# Side-chain swaps in a nanobody against a bacterial polyketide cyclase family protein

This site asks a binder to cover nonpolar side chains while satisfying exposed backbone groups and accommodating charges of both signs, all on a surface of helices, strands and loops. The target is a bacterial protein of the polyketide cyclase / dehydrase and lipid transport family, and the binder is a nanobody (VHH).

Target sequence: MPRMPRPGAVRDRHGLTLPRGERVLAWARAADGSVVAGSRDALHAAEPDGGTLRIAWEQVEAADWDQDTGVLRVSEVGAWGSARPEHAWTFEDTGRLLELVRERVTASVLFQRHVPVAGRRGLRVIARRAPSGAAPVQWVYEYDEGLDPDDPTVRASAAAALAQAREQLGEL

Starting nanobody: QVQLVESGGGLVQAGGSLRLSCAASGFTVEDVNMYWYRQAPGKEREWVAAIYIINGMTEYADSVKGRFTISRDNAKNTVYLQMNSLKPEDTAVYYCYVRLINEYWGQGTQVTVSA

Structure prediction before any mutation:
Amino acid sequence: MPRMPRPGAVRDRHGLTLPRGERVLAWARAADGSVVAGSRDALHAAEPDGGTLRIAWEQVEAADWDQDTGVLRVSEVGAWGSARPEHAWTFEDTGRLLELVRERVTASVLFQRHVPVAGRRGLRVIARRAPSGAAPVQWVYEYDEGLDPDDPTVRASAAAALAQAREQLGEL
Amino acid sequence: QVQLVESGGGLVQAGGSLRLSCAASGFTVEDVNMYWYRQAPGKEREWVAAIYIINGMTEYADSVKGRFTISRDNAKNTVYLQMNSLKPEDTAVYYCYVRLINEYWGQGTQVTVSA
């Protein structure tokens, strides 16, 4: 029985749904039976129950590996002011997947600057974009521990830092 | 207003060394990823090296690993490519590159490695 893939996507031998011309560069099987893989453009996952996930590298806000528990935690940028989607998988062996994830997320960060607000404490203004192509830039703040993002002084500093960063990047 | 100006190219014998410089203006090199590319006669432009803003991570094409080193001097707003143990196949025009909203290339600097 032939499989009928979605337009512009195909399933591979791991049950991953990949856009045409995109291939797996590294993969690992999680403890729950999920397959997690990286392509040039995205992180992919296929769950045992047939669920699939694709996160473009520029939409990965953070990827953290906990060596003691073997958990890879991936967060998405998400919408401004909303909770960031999080995903976690447990691995005994990540193969080359962890190295690929780190490399791809690193390449997706276009701009980063720390701006002090209170002494040495401040915020980081980050621009993310697909490692190739003309996708829109996504702007993210990271606040140092102890800063209140809702404090009016912090918000004013964040807005000023973003304006300066956009100007330097050529958005204005 | 973004400009990249390469320098330091020249003629050198195989086994020699050169250091290329890329002076940047219109942006701060410390805040962005910076790259070197090269283009040999009759070939497509190929990536050579990258220096990333995250942890100062560097990355190299297999053909130059262990021989070339990318670095930056933030006070001078300049990126370097130290090229050691040069081979005739390293002969190319070398370009500094940055991707902001737009892509920017330098004018290139010629490196010629004689046997």

All structures and binding effects here are computed predictions, not measurements. Numbering runs sequentially along each chain rather than following an antibody scheme. Each candidate is made from and compared with the baseline, the best design so far.

## Candidate 1: I to W at position 54, R to W at position 99

This candidate is expected to be a much weaker binder, so the starting design remains the baseline. There, I54 in CDR2 rests against target T106 and V109, while R99 in CDR3 hydrogen-bonds to the target backbone at A130, P131 and G133. Tryptophan is unlikely to reproduce that network, but the variant cannot be placed reliably, and either swap could be responsible.

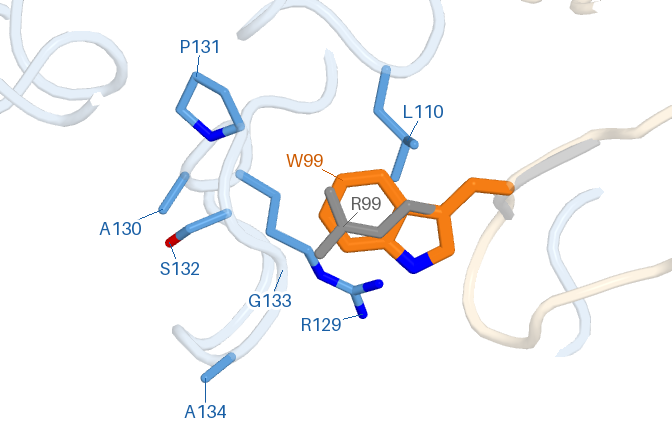
R to W at position 99, with the old side chain gray, the new one orange, and target residues, including A130, P131 and G133, blue. The close-ups each come from a single predicted structure, whose polar contacts are dashed; the text counts only contacts that most of the models share.

## Candidate 2: F to L at position 27, Y to R at position 52, I to V at position 54

The predicted effect is strongly negative, and the swaps are dropped. In the baseline, F27 in CDR1 meets target Q168, while Y52 and I54 in CDR2 together cover target T106, A107 and V109. Shrinking or charging these side chains may spoil the fit, though no dependable model of the new complex emerges.

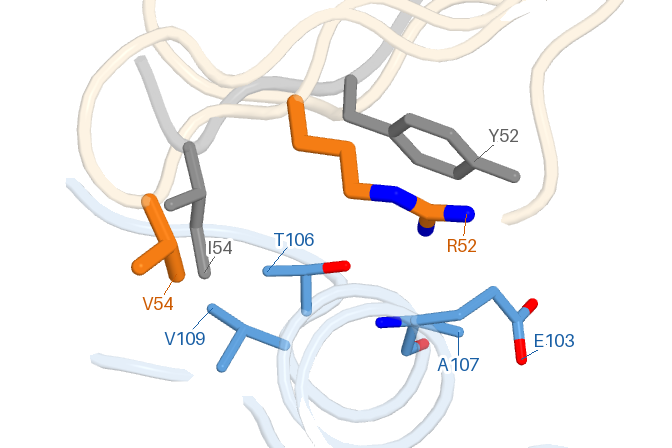
Y to R at position 52 and I to V at position 54, with target E103, T106, A107 and V109.

## Candidate 3: D to V at position 31, I to Y at position 53

These swaps are predicted to diminish binding sharply and are not kept. D31 in CDR1 forms a salt bridge with target R113, which valine cannot do. I53 in CDR2 lies against target V109, F111 and Q112, where tyrosine may be too large. Both explanations are tentative because the variant's placement is uncertain.

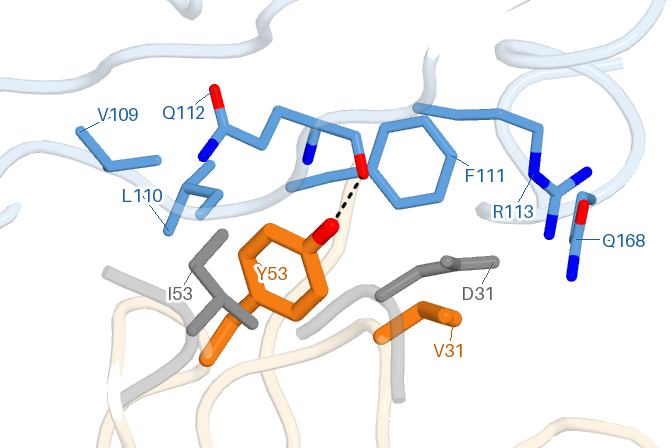
D to V at position 31 and I to Y at position 53, with target V109, F111, Q112 and R113.

## Candidate 4: E to L at position 59

This CDR2 swap is predicted to boost binding and enters the baseline. E59 sits close to target E103, pairing like charges. Leucine keeps the contact without the charge, which probably relieves repulsion. Binder Y52 also gains a hydrogen bond to target E103, while binder F27 loosens its contact with target Q168.

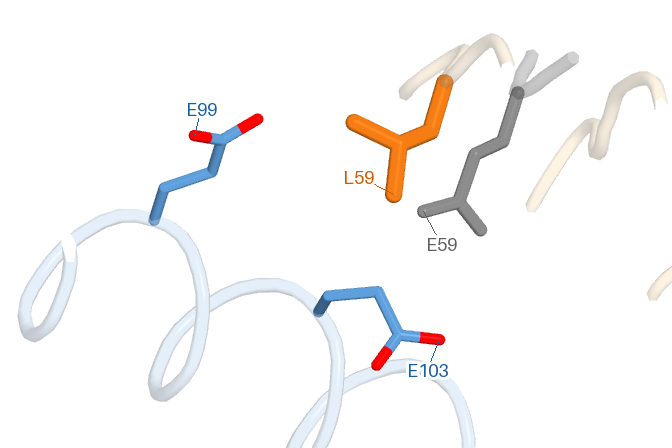
E to L at position 59, with target E99 and E103.

## Candidate 5: I to M at position 54

The predicted effect is about neutral, so isoleucine stays. Methionine keeps contact with target T106 but loses target V109. Gains elsewhere, such as binder M57 against target E103, may compensate.

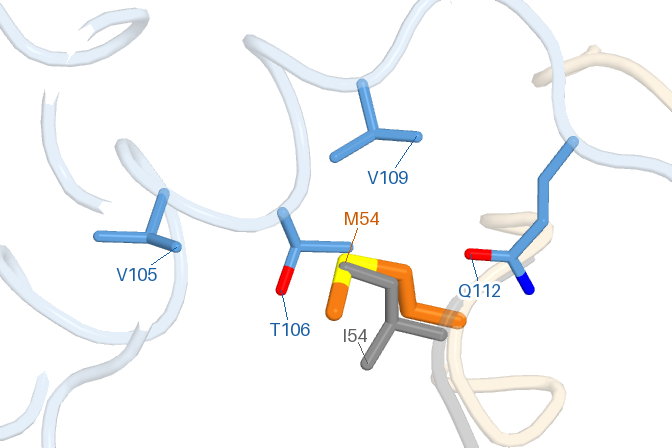
I to M at position 54, with target V105, T106, V109 and Q112.

## Candidate 6: G to Q at position 26, Y to P at position 52

This candidate is expected to be a stronger binder and becomes the baseline. Position 26 in CDR1 only grazes target Q168 with either residue. Proline retains target T106 but gives up tyrosine's contacts with target E103 and A107, including the hydrogen bond. Meanwhile, the backbone of binder T28 gains a hydrogen bond to target Q168, and binder N33 meets target T106. The loops may settle more favorably, but neither swap can be credited alone.

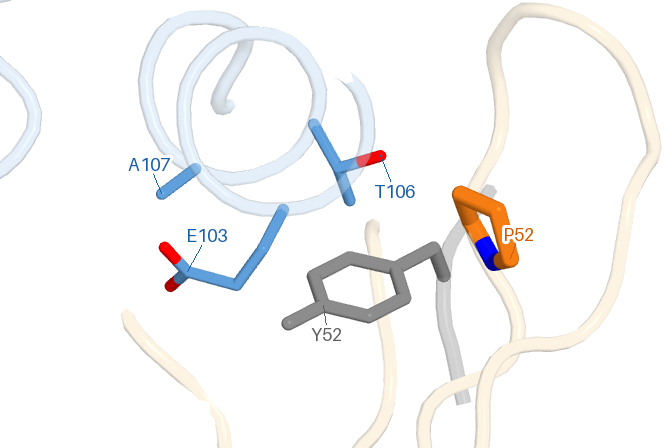
Y to P at position 52, with target E103, T106 and A107.

## Candidate 7: I to S at position 53, L to M at position 59, I to W at position 101

The combined predicted effect is positive, and all three swaps carry forward. S53 sheds isoleucine's nonpolar contacts and hydrogen-bonds to target Q112. M59 lies against target E103 and T106, whereas leucine meets target R102. In CDR3, W101 preserves backbone hydrogen bonds with target R129 and L169 and adds contact with target V137 and G170. This comparison cannot separate their contributions.

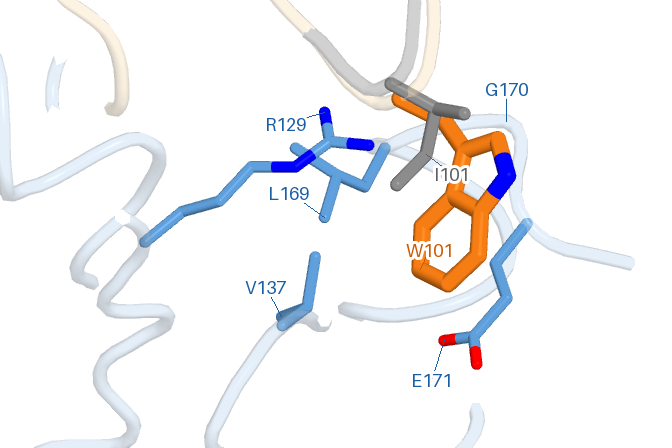
I to W at position 101, with target R129, V137, L169, G170 and E171.

## Candidate 8: F to T at position 27

This CDR1 swap is predicted to diminish binding, so phenylalanine stays. Neither residue does more than brush target Q168. However, binder T28 loses its hydrogen bonds to that glutamine, and binder V32 leaves target F111. The ring may therefore work indirectly, by holding CDR1 in shape.

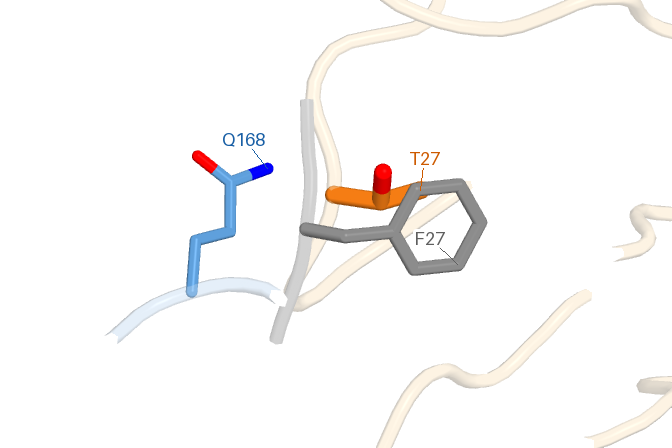
F to T at position 27, with target Q168.

## Candidate 9: M to L at position 59, L to I at position 100

The result is expected to be a much weaker binder, and the baseline holds. Local contacts do not explain this: both positions keep their partners, with L59 adding target R102 and I100 adding target L172. The cost may lie in CDR1, where T28 loses its hydrogen bonds to target Q168 and D31 fits less closely against target R113.

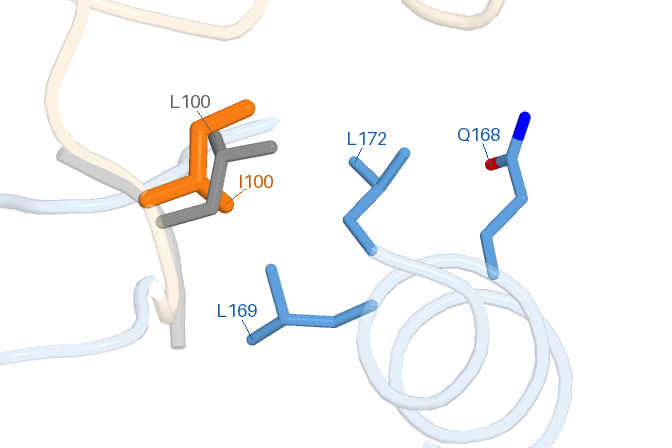
L to I at position 100, with target Q168, L169 and L172.

## Candidate 10: N to R at position 33, S to R at position 53

The predicted effect is strongly negative, and both swaps are discarded. N33 in CDR1 hydrogen-bonds to the target backbone at T106 and V109, and binder S53 bonds to target Q112. Long, charged arginines probably fit these close-range contacts poorly, although the variant has no trustworthy binding geometry to confirm this.

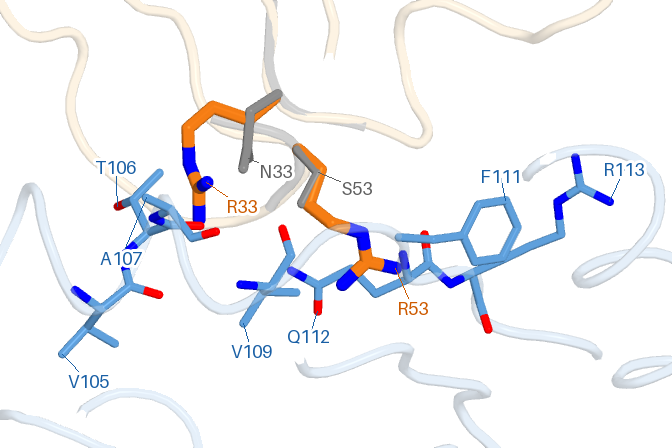
N to R at position 33 and S to R at position 53, laid onto the earlier design's pose, with target T106, V109, Q112 and R113.

## Candidate 11: L to Y at position 100

Tyrosine is predicted to diminish binding greatly, so leucine stays. L100 in CDR3 nestles against target L169. Tyrosine keeps that contact and adds a hydrogen bond to the backbone of target Q168. Yet binder T28 loses its bonds to that residue, and binder W101 loses its backbone pairing with target L169. The larger ring apparently displaces more than it adds.

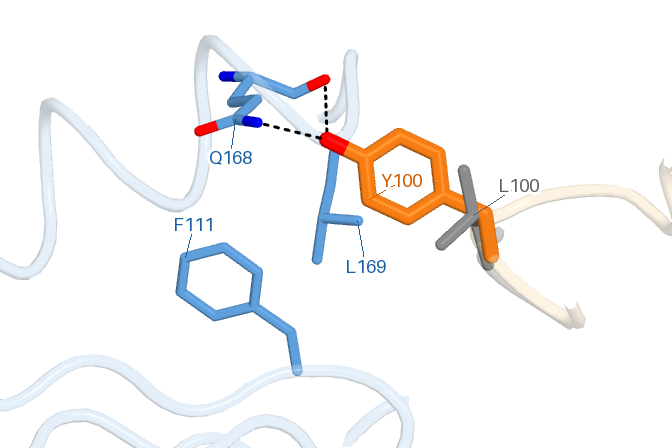
L to Y at position 100, with target F111, Q168 and L169.

## Candidate 12: R to S at position 99

This candidate is expected to be a far weaker binder and is set aside. Serine only skims target L110 and R129, and arginine's hydrogen bonds to the target backbone at A130, P131 and G133 disappear. Binder T28 and W101 also lose hydrogen bonds. Arginine's reach and donor groups seem to outweigh any repulsion from target R129.

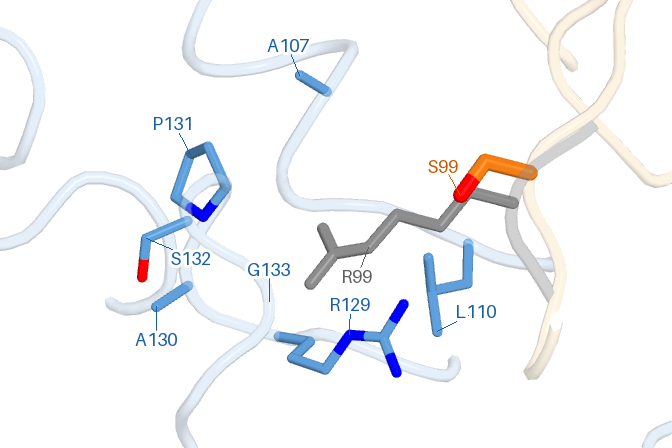
R to S at position 99, with target L110 and R129 through G133.

## Candidate 13: N to Y at position 33, Y to P at position 35

Together these CDR1 swaps are predicted to diminish binding severely, leaving the baseline unchanged. Tyrosine is unlikely to match the bonds from N33 to the target backbone. Y35 has only marginal contact with target T106 and A107, but proline could distort the nanobody's own strand. Without a reliably modelled complex, the cause remains open.

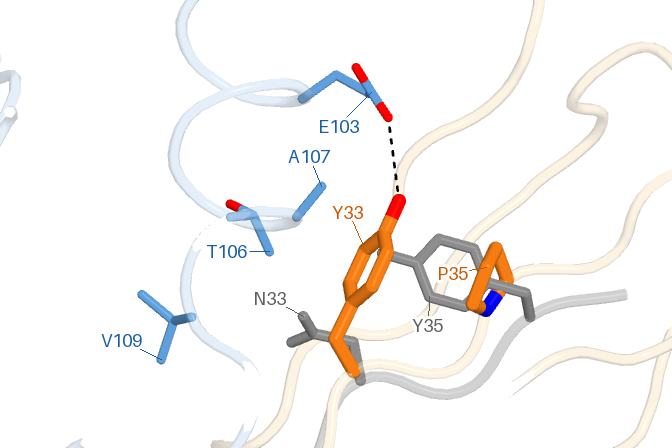
N to Y at position 33 and Y to P at position 35, with target E103, T106, A107 and V109.

## Candidate 14: P to Q at position 52

The predicted effect is strongly negative, and proline stays. Glutamine keeps contact with target T106 and even adds a hydrogen bond to it, so its own contacts do not explain the drop. Binder M57 loses contact with target R102, suggesting that proline's rigidity helps position CDR2 in this baseline.

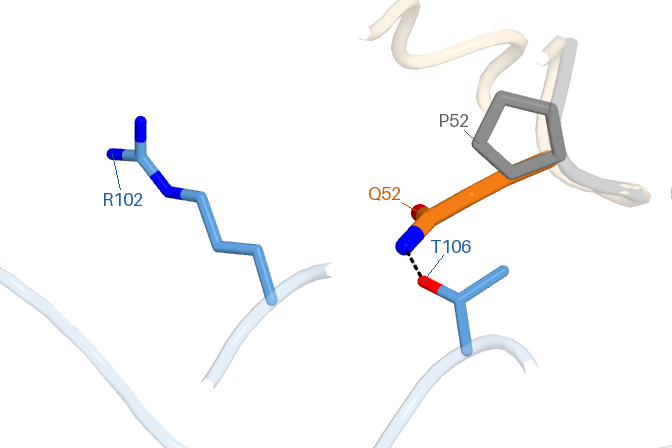
P to Q at position 52, with target R102 and T106.

## Candidate 15: W to I at position 101

This reversal is predicted to leave binding about unchanged, so tryptophan stays. Isoleucine still touches target L169 but loses tryptophan's other contacts. Instead, binder I101 and N102 pair with the backbone of target L172, which may compensate. This suggests that the gain in candidate 7 owes more to position 53, position 59 or both.

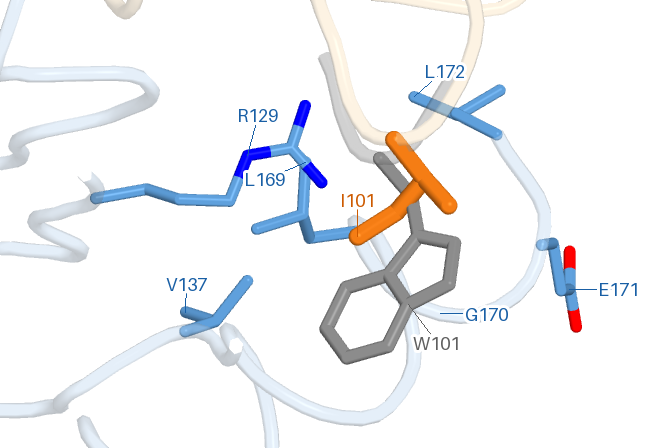
W to I at position 101, with target R129, V137 and L169 through L172.

## Candidate 16: S to T at position 53, L to I at position 100

This variant is expected to be a weaker binder and is not adopted. T53 keeps the hydrogen bond to target Q112 and adds surface contact with it. I100 shifts from target L169 to L172, and binder T28 loses its bonds to target Q168. Candidate 9 shares the isoleucine, making its branched shape a suspect, though that swap is never tested alone.

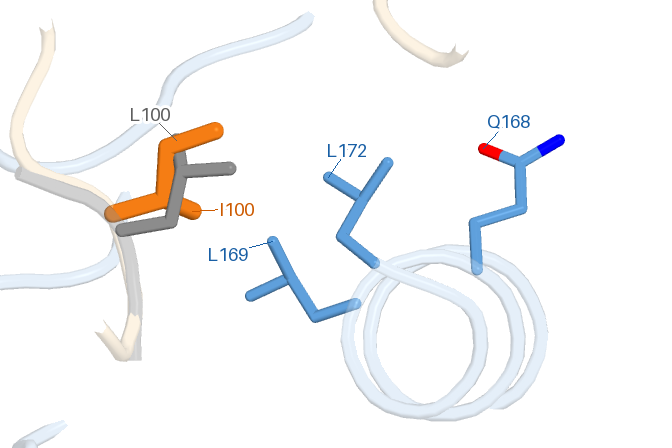
L to I at position 100, with target Q168, L169 and L172.

## The resulting design

Candidate 7 is the best overall and is expected to be a much stronger binder than the start, with a confidently modelled interface. Its new residues are Q26, P52, S53, M59 and W101.

Final nanobody: QVQLVESGGGLVQAGGSLRLSCAASQFTVEDVNMYWYRQAPGKEREWVAAIPSINGMTMYADSVKGRFTISRDNAKNTVYLQMNSLKPEDTAVYYCYVRLWNEYWGQGTQVTVSA

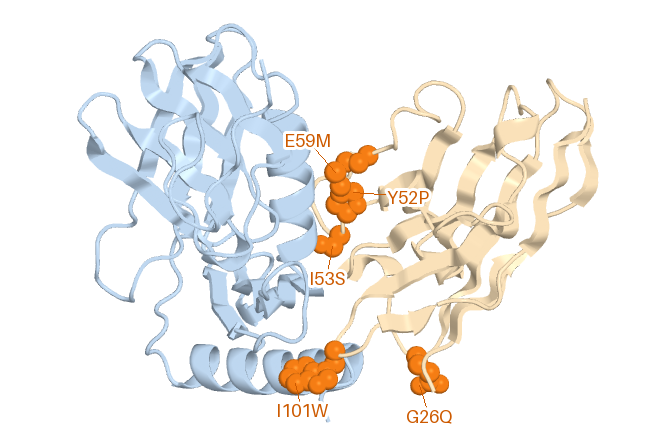
The whole final complex, with the target pale blue, the binder pale orange, and side chains that differ from the start as orange spheres.

## What this target wants from a binder

In CDR3, the predictions favor arginine at position 99 to reach the target's loop backbone, and leucine at position 100 against target L169. Position 101 accepts either of the hydrophobic residues tried, tryptophan and isoleucine.

In CDR2, they favor an uncharged, nonpolar residue at position 59, facing target E103, and proline at position 52, beside target T106. Isoleucine and methionine serve similarly at position 54. A small hydrogen-bonding residue at position 53 appears to suit target Q112, though it is only tested alongside other swaps.

In CDR1, they favor keeping F27, probably as loop support. Combined swaps also argue for keeping D31 opposite target R113 and N33 against the target backbone.

The predictions disfavor a negative charge at position 59, glutamine at 52, serine at 99 and tyrosine at 100, and, less certainly, bulky residues at 33 and 53. An added hydrogen bond is no guarantee of better predicted binding when neighboring contacts are lost along the way.